Design review of a minibinder against a DUF488 domain-containing protein

The target is a DUF488 domain-containing protein from unclassified Candidatus Rokubacteria.

Target sequence: MIRTKRIYEPGQIQDGNRVLVMRLWPRGIRKETVDLWLRDLGADPANIKAWKAGRLEWPEMRRRYLAGLRRPEAQASLAKLRALARLGRVTLLCSCEDETRCHRGLLKQALNRAPRRTQKHAGGTDP

Starting binder sequence: QSEKEEIERSALAFFALNGGNEEVLKRIYRNRIFKQFFKEKGVDDFEEFAKYFLKLYEKYFKEQ

Predicted structure:
């Protein structure tokens, strides 16, 4: 089960495994507040900069981020996330304020599709 | 209770998927959020935490 939260919000036990998905470590965050850092699932900082400056619209930002997930190192990190989410709770963290305009939201959507199909096959019923 | 079990499974999953060794166990123990959760169970130090956690691991992962 995949959740999302902004890294600057307080950590809670309900978060389960707290996974940071940023290329660079955010300022003011202690290492103890993050269980796993998967930097290969972070958005490209150059694209984030262009988007925040208004030089890149969200649909193109989204397209570039999703294309970047095809990289082998990103695929390896996705596999680890799927394994964690199958067994327990995962909360994806990044610094962006709006989940609907952030790569952590895109990851949540992508990861939730795969685990449900696998369990449906094993369980025999579709929710 | 179901949420409590899901949190326990989350910590156990992290342990299993990262090698299942003492160093990973210490990392979970040092995690202030998980540590506080297990302290509420009456587990006060690392030795007691390790015994409790490994019993949970056998219950949920070795028997499954």
């Amino acid at each position: 089960m995949i959740r999302t939260k902004r890294i600057y919000e307080p950590g809670q036990i309900q978060d389960g495994n707290r996974v940071l998905v940023m290329r660079l470590w955010p300022r003011g965050i202690r290492k103890e507040t993050v269980d796993l850092w998967l930097r290969d699932l972070g958005a490209d900082p150059a694209n984030i900069k262009a988007w925040k400056a208004g030089r890149l619209e969200w649909p193109e930002m989204r397209r570039r981020y999703l294309a970047g997930l095809r990289r082998p190192e990103a695929q390896a990190s996705l596999a680890k996330l799927r394994a964690l989410a199958r067994l327990g709770r995962v909360t994806l963290l990044c610094s962006c304020e709006d989940e609907t305009r952030c790569h952590r939201g895109l990851l949540k959507q992508a990861l939730n599709r795969a685990p449900r199909r696998t369990q449906k096959h094993a369980g025999g019923t579709d929710p | 209770q179901s949420e409590k079990e899901e949190i326990e499974r989350s910590a156990l999953a992290f342990f299993a998927l990262n090698g299942g060794n003492e160093e990973v166990l210490k990392r979970i123990y040092r995690n202030r959020i998980f540590k506080q959760f297990f302290k509420e169970k009456g587990v006060d130090d690392f030795e007691e935490f390790a015994k409790y956690f490994l019993k949970l691991y056998e219950k949920y992962f070795k028997e499954q």

All structures here are predicted, and every effect on binding is computed from them rather than measured.

Candidate 1. The binder takes F14M in helix 1 and I33K in helix 3, and predicted affinity decreases sharply. In the parent, F14 rests against target N17 and D35, and I33 covers target G11, Q12 and I13. The candidate has no reliable binding pose. Both substitutions alter hydrophobic contact residues, so this pair alone cannot show which is responsible.

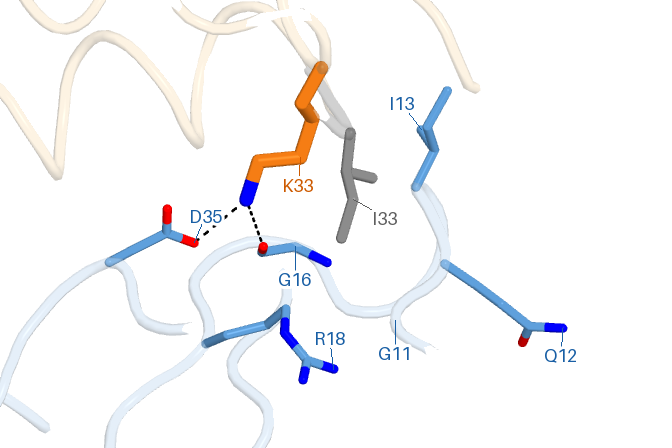
Binder I33K near target G11, Q12, I13 and D35, with the old side chain gray, the new one orange and target residues blue. The close-ups each come from a single predicted structure, whose polar contacts are dashed; the text goes by what most predictions agree on, which may be fewer bonds.

Candidate 2. S10W, in helix 1, is computed to be highly unfavorable. The parent's serine sits against target G16 and hydrogen bonds with N17 and the backbone of R89. With tryptophan the complex is no longer modelled with confidence, probably because the bulky ring cannot fit so close to the target's main chain.

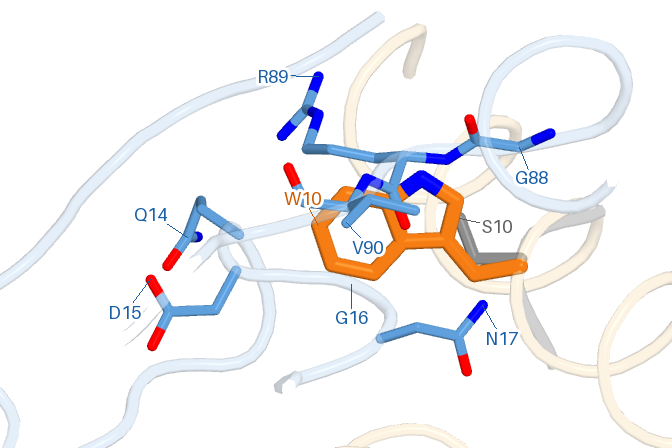
Binder S10W, laid onto the parent's pose, near target G16, N17 and R89.

Candidate 3. With F14D, computed binding goes down steeply. The ring lying on target N17 and D35 gives way to a short acid, and no dependable pose remains. Lost packing and repulsion from D35 are both plausible causes.

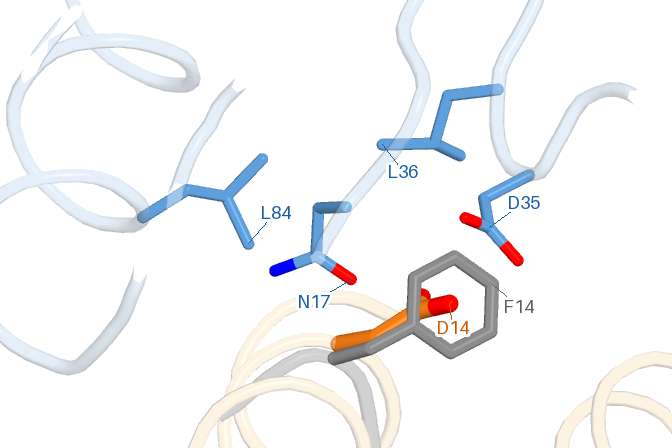
Binder F14D with target N17, D35, L36 and L84.

Candidate 4. F14M alone is predicted to be tolerated, with essentially no change, and the parent is kept. Methionine preserves the packing on target N17 and D35 and also reaches L36 and L84, while binder R9 gains a hydrogen bond to the target L87 backbone. A long, flexible hydrophobe can apparently stand in for the ring, which points to I33K as the likely problem in candidate 1.

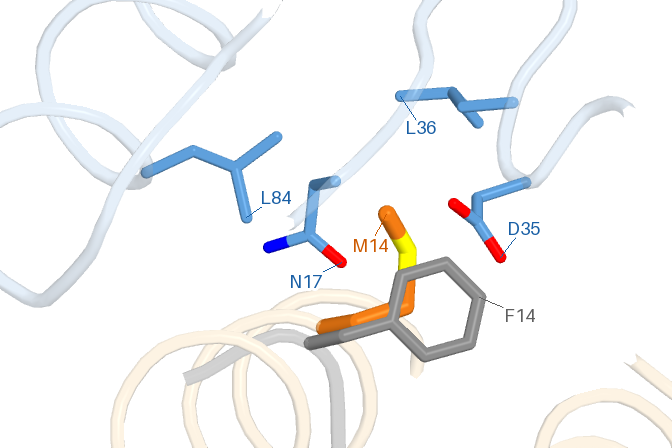
Binder F14M with target N17, D35, L36 and L84.

Candidate 5. F14V underperforms badly in silico. The model finds no convincing pose to replace the one in which phenylalanine meets target N17 and D35. Beside the methionine result, this suggests that position 14 needs reach as well as hydrophobicity.

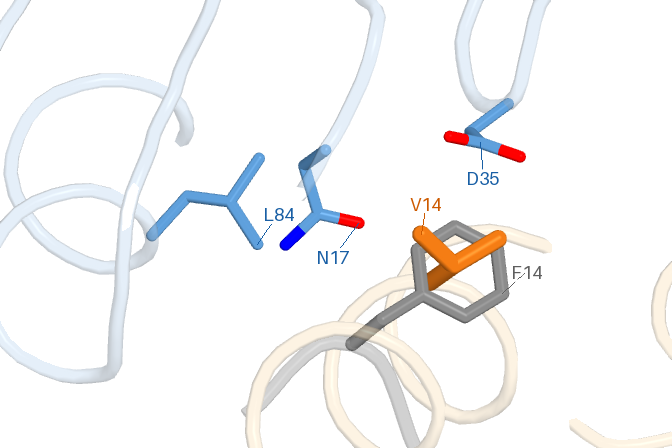
Binder F14V with target N17, D35 and L84.

Candidate 6. Predicted affinity decreases with R9Y in helix 1. The arginine only grazes target L87 and G88, yet tyrosine leaves the binder's placement uncertain. Such slight contacts do not explain the loss.

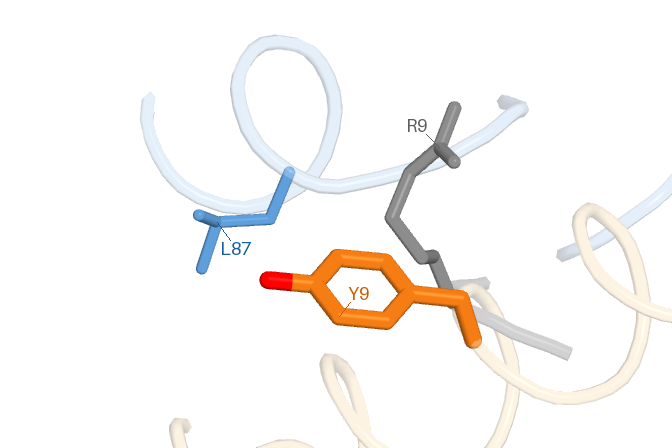
Binder R9Y beside target L87.

Candidate 7. E6R, also in helix 1, is predicted to be severely damaging. The parent's glutamate lies along target R89 and forms a salt bridge with it. Reversing the charge would bring two arginines together, a likely reason that no credible pose emerges.

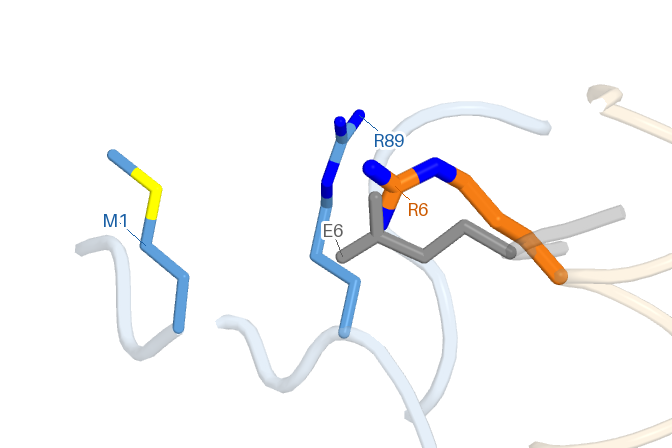
Binder E6R with target M1 and R89.

Candidate 8. For A13V in helix 1, computed binding goes down a long way. Alanine fits against target L87, whereas the valine variant cannot be placed reliably. The branched side chain may crowd a close fit, and valine is also less suited to a helix.

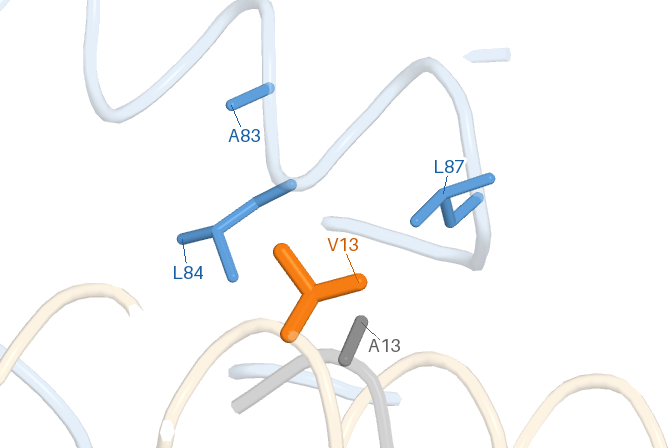
Binder A13V with target A83, L84 and L87.

Candidate 9. F34R, in helix 3, strongly outperforms the parent in silico. Phenylalanine packs against target I13 and G16; arginine instead forms a salt bridge with D35 and hydrogen bonds to N17 and the G16 backbone. It probably satisfies polar groups that the ring can only cover. Binder R32 also settles against target R30 and E32, adding a main-chain hydrogen bond with E32, while binder E6 loses its salt bridge to target R89. This candidate becomes the parent.

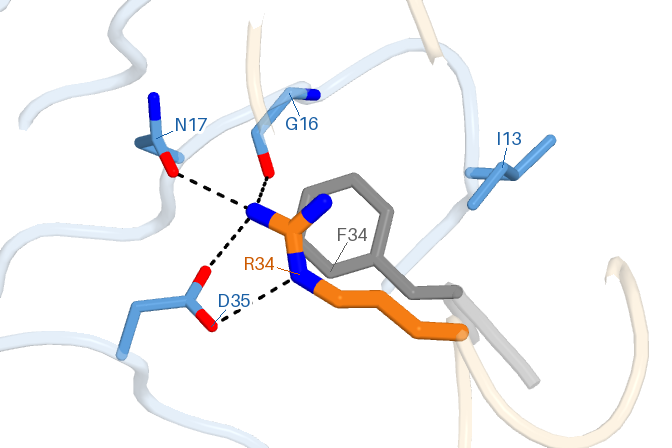
Binder F34R with target I13, G16, N17 and D35.

Candidate 10. With L17I in helix 1, predicted affinity increases. Isoleucine keeps leucine's contacts with A83, L84 and L87 on a target helix and adds K80, suggesting a better shape match to this mostly nonpolar patch. Binder R34 and F61 pick up packing on target I13 and L87, respectively, although binder S10 loses its hydrogen bond to the target R89 backbone. L17I is carried forward.

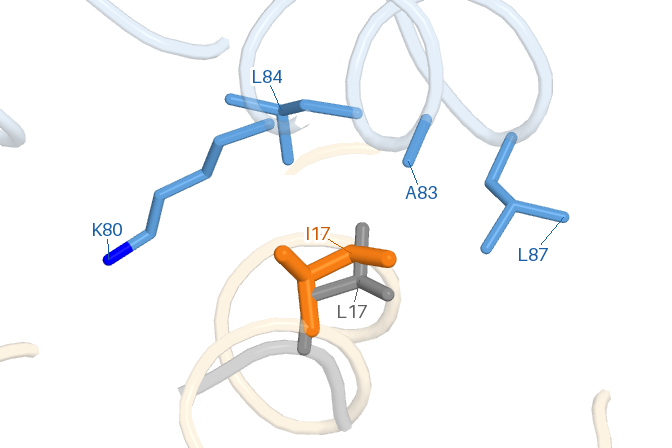
Binder L17I with target K80, A83, L84 and L87.

Candidate 11. E3D, near the start of helix 1, is computed to be unfavorable. Glutamate leans on target Q14 and forms a salt bridge with R89, but aspartate hardly reaches either. The charge is unchanged, so the shorter side chain is the likely cause.

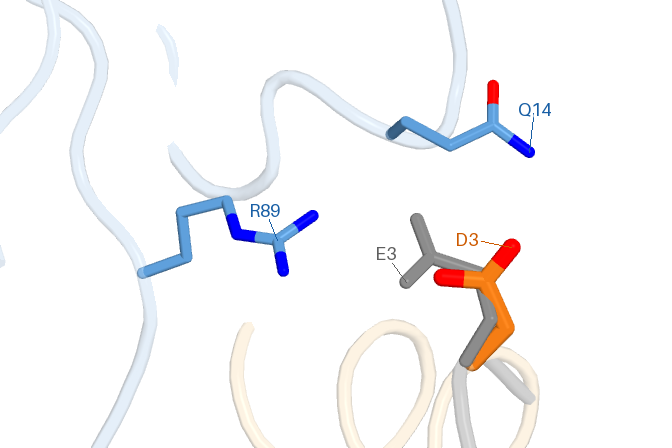
Binder E3D with target Q14 and R89.

Candidate 12. L54D, in helix 4, is predicted to be very damaging. Neither residue makes lasting contact with the target. Even so, binder F61 leaves target L87, and binder R32 loses its packing on target T33 and its main-chain bond with E32. The acid may disturb the helical packing that holds these residues in place.

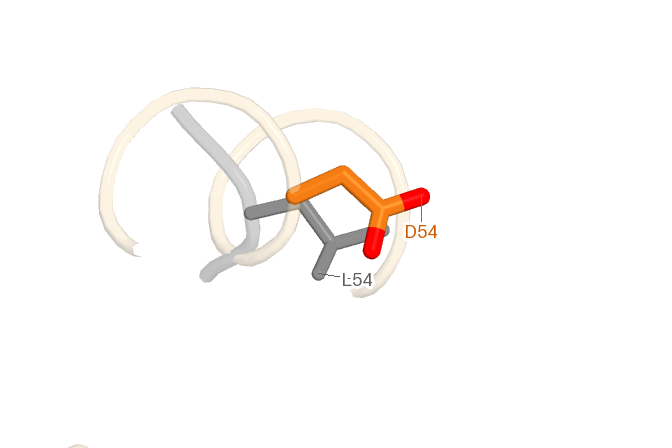
Binder L54D, with no target residue close enough to be drawn.

Candidate 13. R9F underperforms in silico. Where arginine brushes target L87 and G88, phenylalanine packs against L87, and binder E6 recovers its salt bridge with target R89. Binder F61 loses L87, however, so the new ring may merely displace an existing contact. Neither aromatic residue tried at position 9 helps.

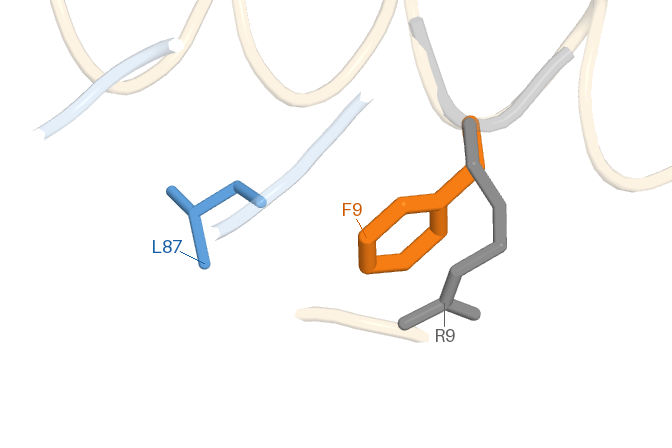
Binder R9F beside target L87.

Candidate 14. E6Y is combined with R30K in binder helix 2, and computed binding goes down. Tyrosine keeps glutamate's packing on target R89 and adds G88, while binder position 30 stays at the fringe of target E32 with either side chain. Binder S10 regains its bond to the target R89 backbone, but binder I17 and F61 both lose target L87. That loss may matter, though it cannot be assigned to either substitution.

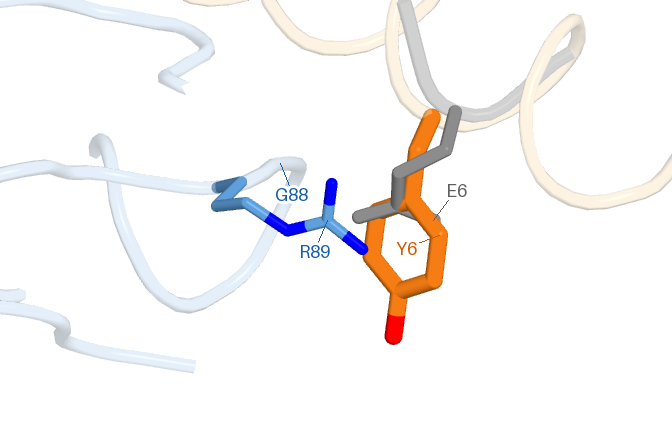
Binder E6Y with target G88 and R89.

Candidate 15. The pair K4E, in helix 1, and R34K is predicted to be advantageous. Position 4 has no persistent target contact before or after. K34 retains arginine's salt bridge to target D35 and hydrogen bond to the G16 backbone, but drops the contacts with I13 and N17. Binder S10 trades packing on target G16 for the hydrogen bond to the R89 backbone. The contacts do not clearly explain the gain, and neither substitution is tested alone. Both pass into the new parent.

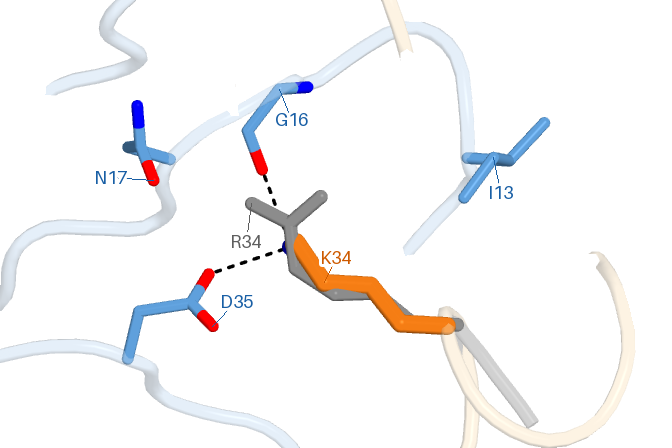
Binder R34K with target I13, G16, N17 and D35.

Candidate 16. Predicted affinity decreases with E6I. In this parent, E6 only skims target G88 and R89, whereas isoleucine packs on Q14 and R89. Binder S10 regains target G16 and binder K34 bonds to target N17, but target R89 loses its salt bridge with binder E3 and its backbone bond with S10. The added contacts seem a poor exchange for the polar ones around R89.

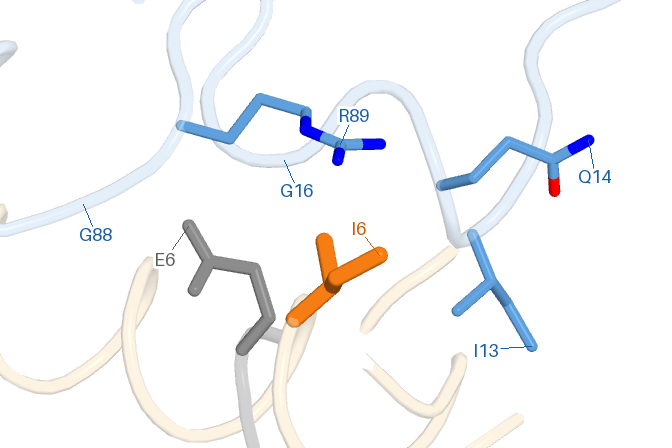
Binder E6I with target Q14, G88 and R89.

Candidate 17. F37V, in helix 3, is computed to be strongly unfavorable. Valine still touches target I13, as phenylalanine does. Binder E6 regains its salt bridge to target R89, and packing on target Q14 passes from binder E3 to I7. These shifts do not account for so large a drop; the smaller side chain may cover I13 less fully or leave a gap within the binder.

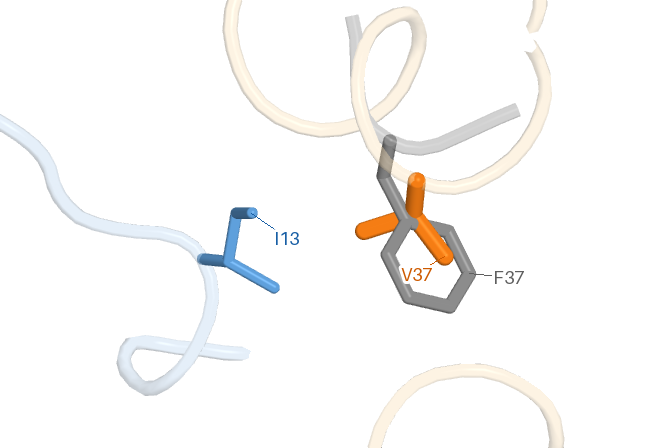
Binder F37V beside target I13.

The best design is candidate 15, which differs from the start by K4E, L17I and F34K. It far outperforms the starting binder in silico, and its interface is predicted with confidence.

Final binder sequence: QSEEEEIERSALAFFAINGGNEEVLKRIYRNRIKKQFFKEKGVDDFEEFAKYFLKLYEKYFKEQ

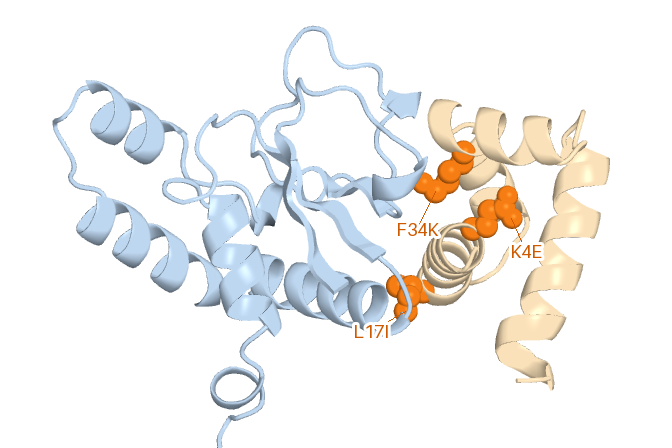
The whole final complex, with the target pale blue, the binder pale orange and the side chains that differ from the start as orange spheres.

The predictions favor a binder that covers two nonpolar patches and satisfies the polar groups between them. Target I13 is covered by binder I7, I33 and F37, and the results argue for a hydrophobe at 33 and a large ring at 37. The target helix bearing K80, A83, L84 and L87 meets binder A13, I17 and F61, with alanine preferred to valine at 13 and isoleucine to leucine at 17. Binder position 14 needs a large hydrophobe, phenylalanine or methionine, against target N17 and D35.

The largest predicted gain comes from a positive side chain at binder position 34, paired with target D35 and the G16 backbone. Around target R89, the models favor glutamate at binder positions 3 and 6 and the small, polar serine at 10, although the E6 salt bridge itself is dispensable. They disfavor a positive charge at 6, a shorter acid at 3, aromatics at 9, bulk at 10, short side chains at 14, and an acid in place of L54, even though that residue lies away from the target.